Researcher: The target is the bacterial mobilization protein MobS, or possibly one domain of it. How does the starting design, a 90-residue minibinder, sit on it?

Target: MSLLGGNDLKEQQKINELELKINREKQKLDKKLTRQKILLGAFLVDALEKDSVDGLKKYTADNLLDFLTRQTDKELMKDFVVSLGGVMPVENEGDL

Starting design: MNSGEIRSALRRQSARLADRLLDVVDESIENEDMSNEDLSDAMLKIIDEYEAKKLDIIANNDVSAEKAKEAKELIKAYIAYMRSIARELQ

Co-folded model of the target and the binder:
Amino acid sequence: MSLLGGNDLKEQQKINELELKINREKQKLDKKLTRQKILLGAFLVDALEKDSVDGLKKYTADNLLDFLTRQTDKELMKDFVVSLGGVMPVENEGDL
Amino acid sequence: MNSGEIRSALRRQSARLADRLLDVVDESIENEDMSNEDLSDAMLKIIDEYEAKKLDIIANNDVSAEKAKEAKELIKAYIAYMRSIARELQ
Repeated sequence: MSLLGGNDLKEQQKINELELKINREKQKLDKKLTRQKILLGAFLVDALEKDSVDGLKKYTADNLLDFLTRQTDKELMKDFVVSLGGVMPVENEGDL
Repeated sequence: MNSGEIRSALRRQSARLADRLLDVVDESIENEDMSNEDLSDAMLKIIDEYEAKKLDIIANNDVSAEKAKEAKELIKAYIAYMRSIARELQ
């Protein structure tokens, strides 16, 4: 039991209800964004797989790694770019 | 199957995976008892199912080593993308 008085307890209950509602709305937003990512990714990969847009496969293969700024993202997408027929980045002279 | 038929079969499984993932996301939106972690777990199970289906298509058909390698890399990329989406909910 809180040491709060009756009015203070009601205010704490209101705060708890608002926090719960905010949490629910955040989860709904996360799920909506997840839906959008699935749709966009499926659309793009299908277009690449069909090779249905002239130049898209080559453009993606040639430019995706340079578009990415983080090295961890570059490593994540490296095998995908190679699968599209992309050129491996020029790295070091010992790479034969 | 010939190369075109194998490619079409793989594309159908990719479309079905996306549809199944969208269905479970929509279910999660309607069901307030389903947390983001529950959604992530459900998505990962579906992704594993469809990865196996796509690899089975290659294994059960006479595919040259060169074309099998190419197809497997595209499968890995699509699956890795969908798996990354599911894991972001964790």

Modeller: Every structure and binding effect here is a computed estimate, and none is a measurement. The binder lays three helices against a helical site. On helix 1, L21, L22 and V25 cover the target's stretch from K31 to L39, while R11 and D26 form salt bridges with target D46 and R35. Helix 2 meets target K31 and T34. Helix 3 runs from target S83 and F80 past V45 to I38 and K37.

Researcher: Does L22→I/L39→K leave the binder's affinity intact?

Modeller: No, predicted affinity drops sharply. Binder L22 originally rests on target R35, I38 and L39, and binder L39 on target K31. With both substitutions, the model finds no reliable placement. A lysine beside a lysine may repel, and isoleucine may fit poorly, but their effects can't be separated.

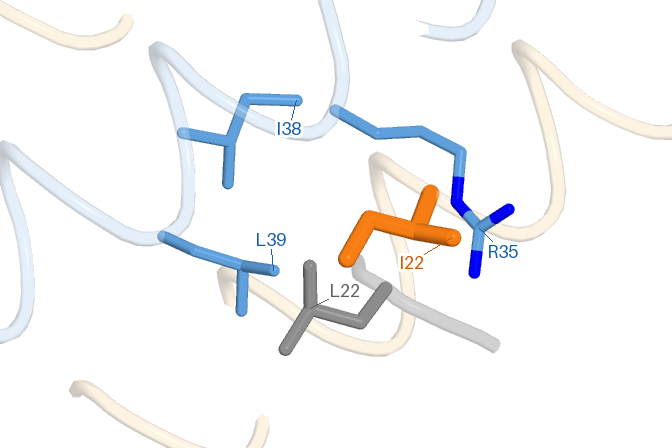
L22→I beside target R35, I38 and L39, with the old side chain gray, the new one orange and target residues blue. Each close-up shows one of several predicted models, with close polar atoms joined by dashes; the text goes by what most predictions agree on, which may be fewer bonds.

Researcher: Your verdict on R11→K/M82→F: tighter, looser or the same?

Modeller: Looser, as modelled. On helix 3, F82 meets target I38 just as methionine does. On helix 1, K11 keeps neither arginine's salt bridge to target D46 nor its packing on E49 and K50. That loss is a plausible cause, though the bulkier phenylalanine could contribute.

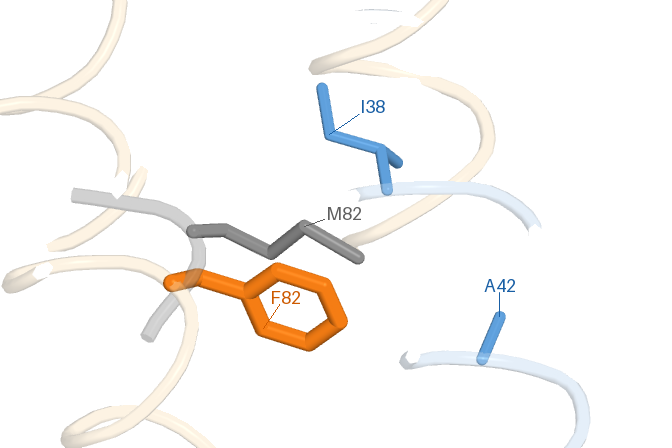
M82→F with target I38 and A42.

Researcher: Can you tell me whether Y78→H damages the interface?

Modeller: No, binding likely holds. Either ring lies against target V45, so a smaller one seems sufficient here on helix 3. Binder S14 picks up a hydrogen bond to target E49 without a clear benefit. The starting design remains the working design.

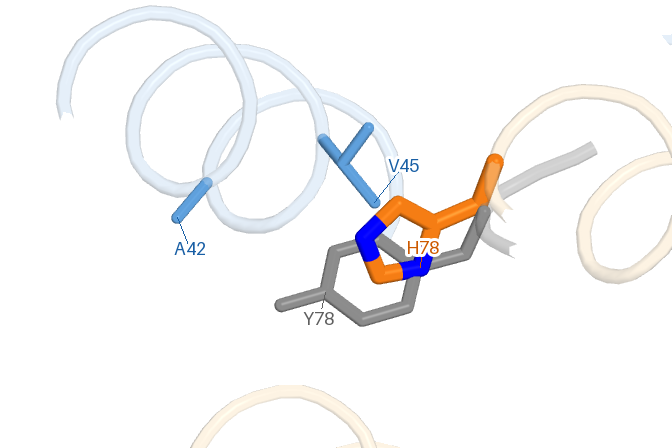
Y78→H with target A42 and V45.

Researcher: Does affinity survive R7→E/R11→M?

Modeller: No, it is predicted to fall, and the binder's position becomes uncertain. Binder R7 only grazes target E49, while R11 pairs with target D46. Removing both positive charges and adding a negative one probably suits this acidic patch badly.

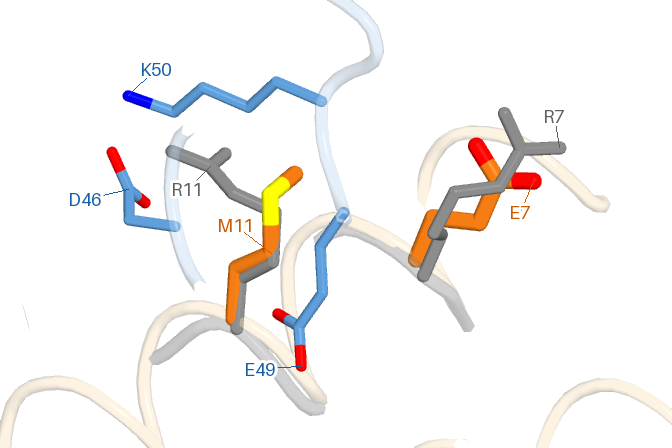
R7→E/R11→M with target D46, E49 and K50.

Researcher: Is L21→T/E32→V tighter, looser or unchanged?

Modeller: About the same in the prediction. The shorter T21 mostly withdraws from target I38, and loop position 32 only brushes target R24 with either residue. Binder L74 gains packing on target L48, which may offset the loss.

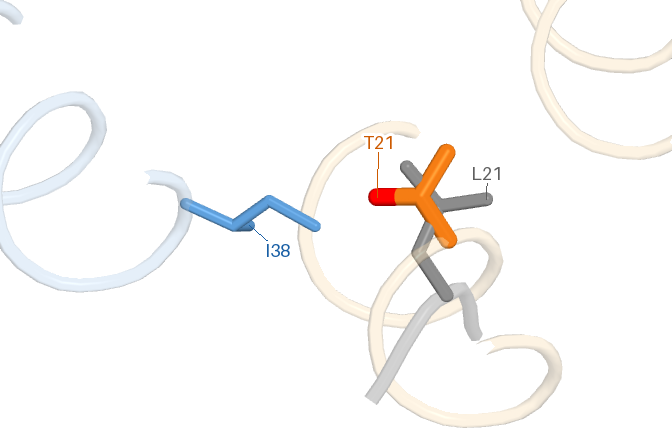
L21→T with target I38.

Researcher: Does E73→L harm the interface?

Modeller: No, binding is expected to hold. Binder E73, on helix 3, touches target S83 and puts a negative charge near target D79. Leucine removes that repulsion and packs on both, yet brings no clear gain, perhaps because these polar neighbours offer little to a large greasy side chain.

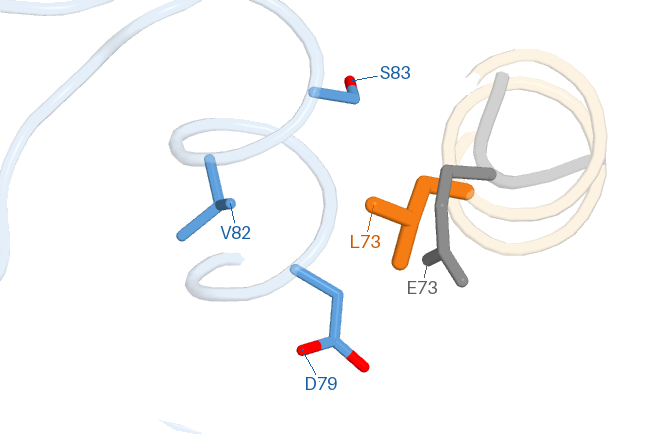
E73→L with target D79, V82 and S83.

Researcher: Is affinity preserved with L10→K/E88→Y?

Modeller: Yes, predicted affinity is intact. Position 10 loses a marginal touch on target E49, and binder R11 comes off target K50. Tyrosine gives up E88's salt bridge and merely skims target K37, so that bridge at the end of helix 3 looks dispensable.

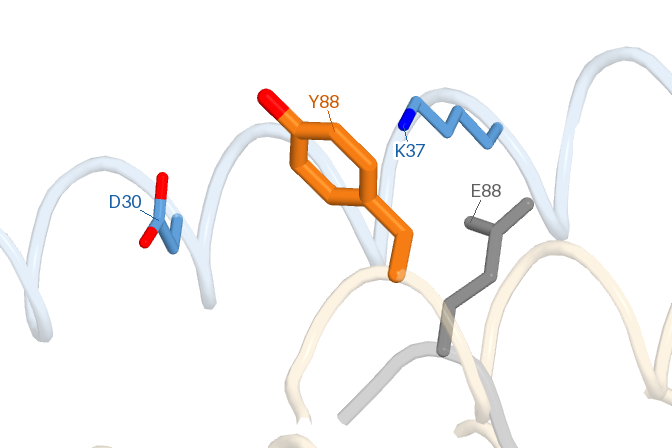
E88→Y with target D30 and K37.

Researcher: What is the verdict on L74→Y?

Modeller: Much the same computed binding. Binder L74 sits loosely by target S83 and L84. Tyrosine instead lies against target E49 and hydrogen-bonds to K57, and binder E73 is no longer close to target D79. Those contacts look favourable and don't explain why nothing improves.

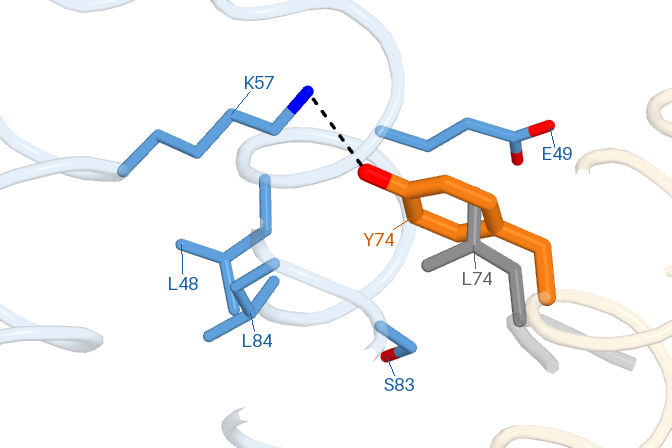
L74→Y with target L48, E49, K57, S83 and L84.

Researcher: Would A18→W/D26→A damage the interface?

Modeller: Yes, binding likely suffers badly, with no dependable docking left. Binder A18 lies just off target I38 and A42, where tryptophan may not fit. Alanine at 26 also removes the salt bridge to target R35. Either could be responsible.

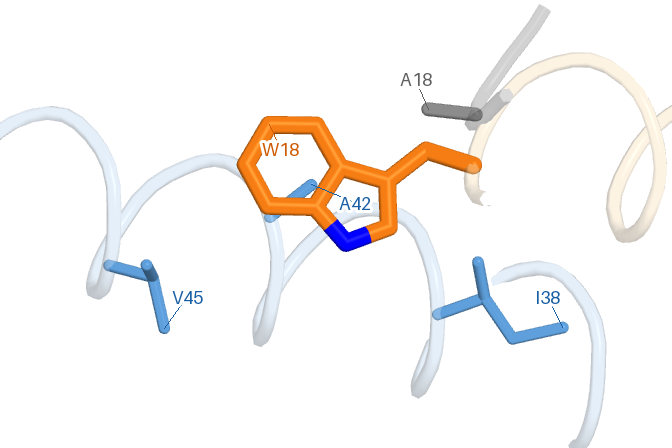
A18→W with target I38, A42 and V45.

Researcher: Does L22→K leave affinity intact?

Modeller: No, predicted affinity plunges, and the model cannot settle on a complex. Lysine would place a positive charge against the target's hydrophobic I38 and L39, right beside its positive R35. That mismatch with leucine's old surroundings probably explains why one substitution costs so much.

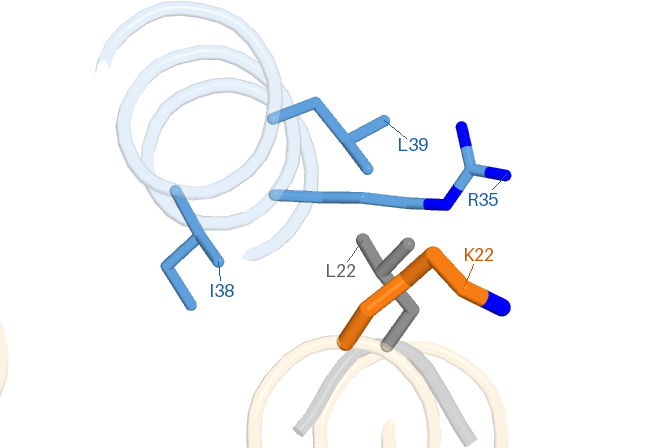
L22→K with target R35, I38 and L39.

Researcher: Tighter, looser or the same for L10→V/L22→N?

Modeller: The same, by prediction. N22 still packs on target R35 and I38, though no longer on L39. V10 makes no lasting contact, and binder R11 leaves target K50. Position 22 can apparently take a neutral polar residue, which points to charge or length as lysine's problem. The working design is still the starting one.

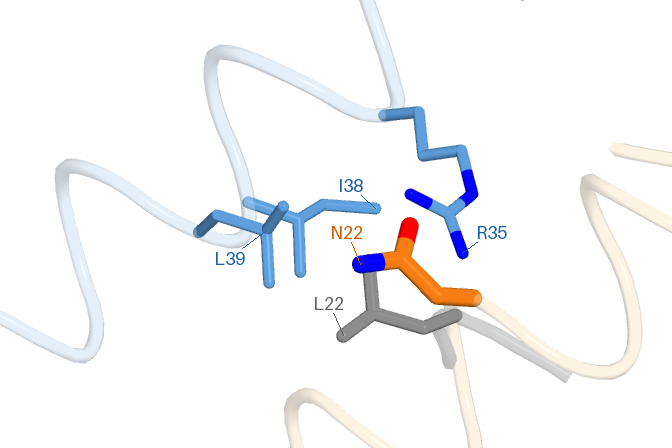
L22→N with target R35, I38 and L39.

Researcher: Does Y81→Q hurt the interface?

Modeller: No, it likely benefits binding, and this candidate becomes the working design. Tyrosine, on helix 3, packs on target K37 and G41 and hydrogen-bonds to the K37 backbone. Glutamine keeps only the G41 contact. Elsewhere, binder N36 gains a backbone hydrogen bond to target Q27, and binder E70 a salt bridge to target K57. The slimmer side chain may let the helices settle better.

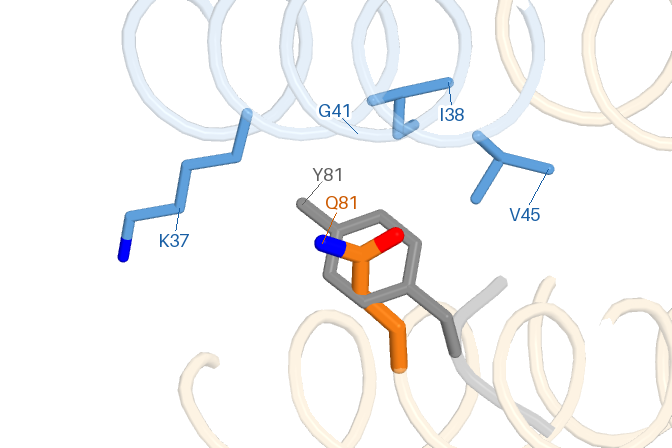
Y81→Q with target K37, I38, G41 and V45.

Researcher: Does affinity hold up under S28→G/L74→W?

Modeller: It actually rises in the prediction, so both substitutions are carried forward. In the working design, L74 already meets target V45, L48, E49 and F80, and tryptophan extends that to L84. G28 loses serine's packing on target K31 but keeps the backbone hydrogen bond. Binder L89 gains target T34 and E73 presses on target D79, while the E70 bridge and Y78's contact with target A42 disappear. Fuller coverage of the hydrophobic patch is a plausible cause, but neither substitution appears alone.

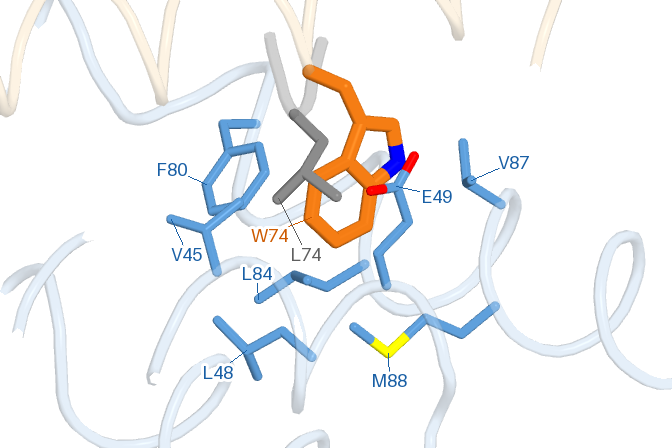
L74→W with target V45, L48, E49, F80, L84, V87 and M88.

Researcher: Which way does E32→L/E73→G move binding?

Modeller: Looser, as computed. L32 loses the loop's faint contact with target R24. G73 ends the repulsion with target D79, but hardly reaches it or S83. Glycine may also weaken helix 3, though the leucine could share the blame.

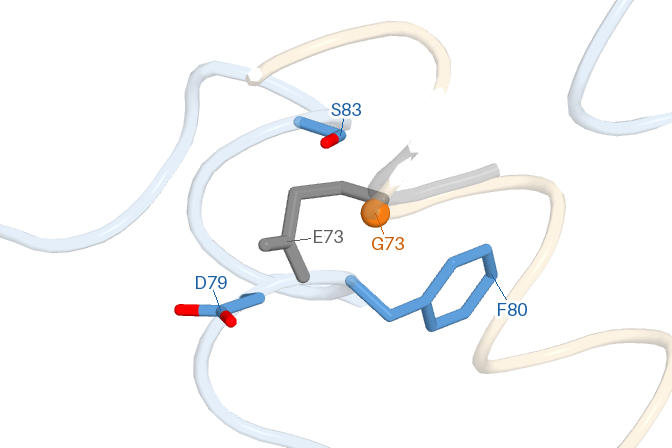
E73→G with target D79, F80 and S83.

Researcher: Is E73→A damaging?

Modeller: No, binding likely improves, and it joins the working design. Alanine removes the like charge while staying against target D79, and adds F80. Binder W74 gains a hydrogen bond to target S83, and binder A77 reaches target M77. Leucine also removes the charge, with no gain in the starting design, so being small yet helix-friendly may matter too.

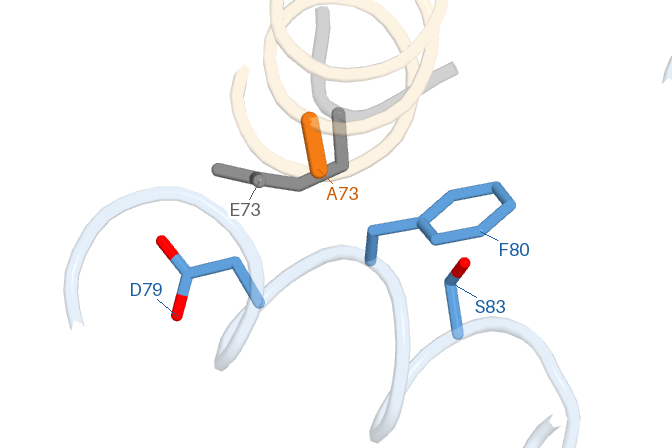
E73→A with target D79, F80 and S83.

Researcher: Does I29→E preserve affinity?

Modeller: No, predicted affinity drops. Binder I29, at the end of helix 1, now nestles among target K28, K31 and K32. Glutamate might seem a match, but it only skims K31, K32 and R35. Binder D26 also loses packing on target R35, and L89 on target K31. These lysines seem to favour a hydrophobic partner for their long carbon chains.

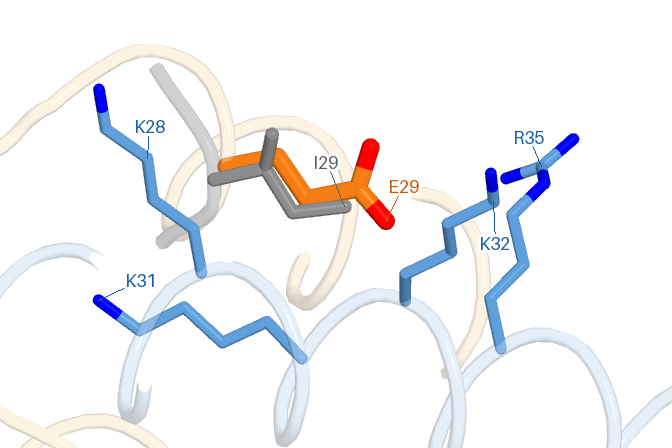
I29→E with target K28, K31, K32 and R35.

Researcher: And the verdict on L39→S?

Modeller: About the same modelled binding, so the working design stays. Serine, on helix 2, gives up most of leucine's contact with target K31, while binder E32 settles against target R24. A large side chain seems unnecessary here.

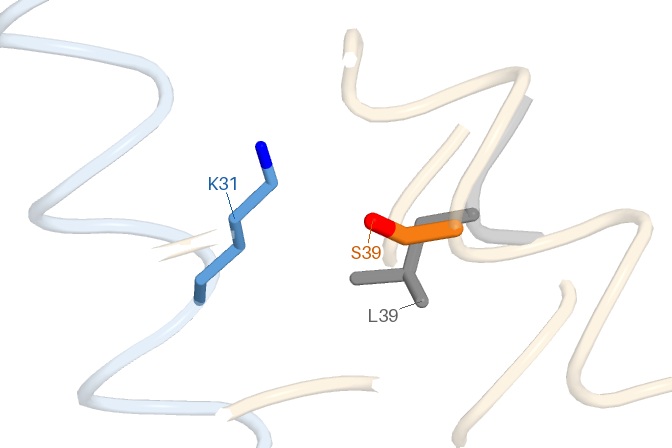
L39→S with target K31.

Researcher: Does K76→N/Y78→F damage the interface?

Modeller: Yes, binding likely suffers, even though binder R11 regains its bridge to target D46. F78 meets target V45 as tyrosine does, but the shorter N76 loses lysine's packing on target L76. That loss, or asparagine's poorer fit in a helix, may be the cause, though the missing hydroxyl at 78 can't be excluded.

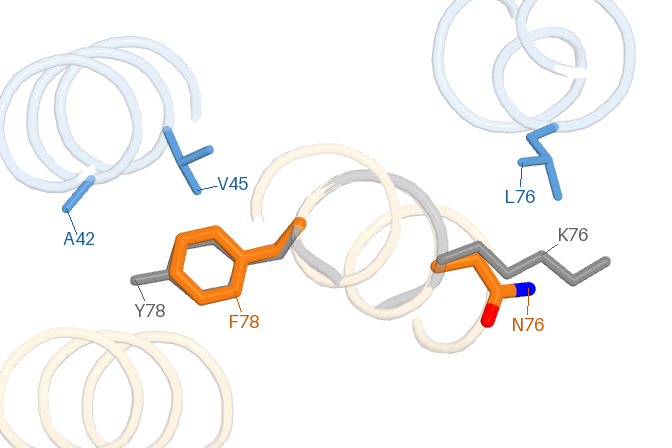
K76→N/Y78→F with target A42, V45 and L76.

Researcher: Is affinity intact after M34→T?

Modeller: Yes, it is expected to stay about level. This loop residue hydrogen-bonds to target K31 through its backbone, which threonine does equally well. Binder G28 loses its bond to target K31, while N36 gains one, and binder E70 bonds to target S83. The substitution isn't kept.

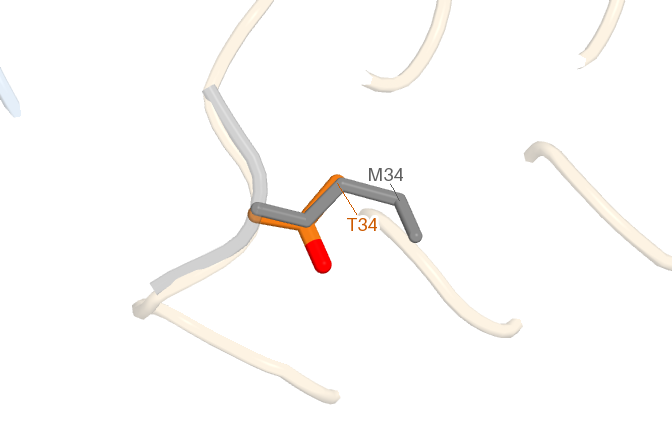
M34→T, with no target residue near enough to be drawn.

Researcher: Which design comes out best overall?

Modeller: The one carrying S28→G/E73→A/L74→W/Y81→Q. It is predicted to bind far better than the start, with a confidently modelled interface.

Final design: MNSGEIRSALRRQSARLADRLLDVVDEGIENEDMSNEDLSDAMLKIIDEYEAKKLDIIANNDVSAEKAKEAKAWIKAYIAQMRSIARELQ

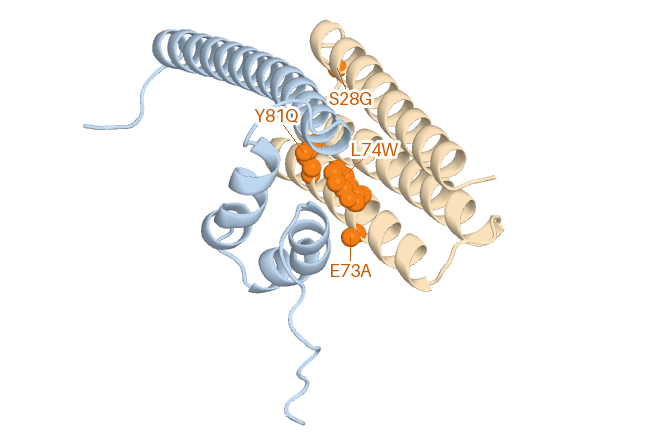
The whole final complex, with the target pale blue, the binder pale orange and side chains that differ from the start as orange spheres.

Researcher: So what does this target want from a binder?

Modeller: On helix 3, the predictions favour a small alanine at 73 against target D79 and F80, and a slim glutamine at 81 over target G41. Tryptophan at 74, favoured together with G28, covers target V45, L48, F80 and L84. Binder K76 on target L76, a ring at 78 on target V45, and M82 and I85 on target I38 complete that face.

On helix 1, they favour an uncharged residue at 22, leucine or asparagine, and hydrophobic I29 among the target's lysines. R11 facing the target's acidic D46 and E49, and D26 paired with target R35, look worth keeping, although both are only changed alongside other positions. Binder positions 10, 21, 34, 39 and 88 appear more forgiving.

The clearest things to avoid are lysine at 22 and glutamate at 29. Tryptophan at 18, isoleucine at 22, lysine at 39, glycine at 73 and asparagine at 76 are suspect, but only from paired substitutions. Overall, the predictions favour close packing with side chains sized to their site, and an opposite charge is no guaranteed replacement for it.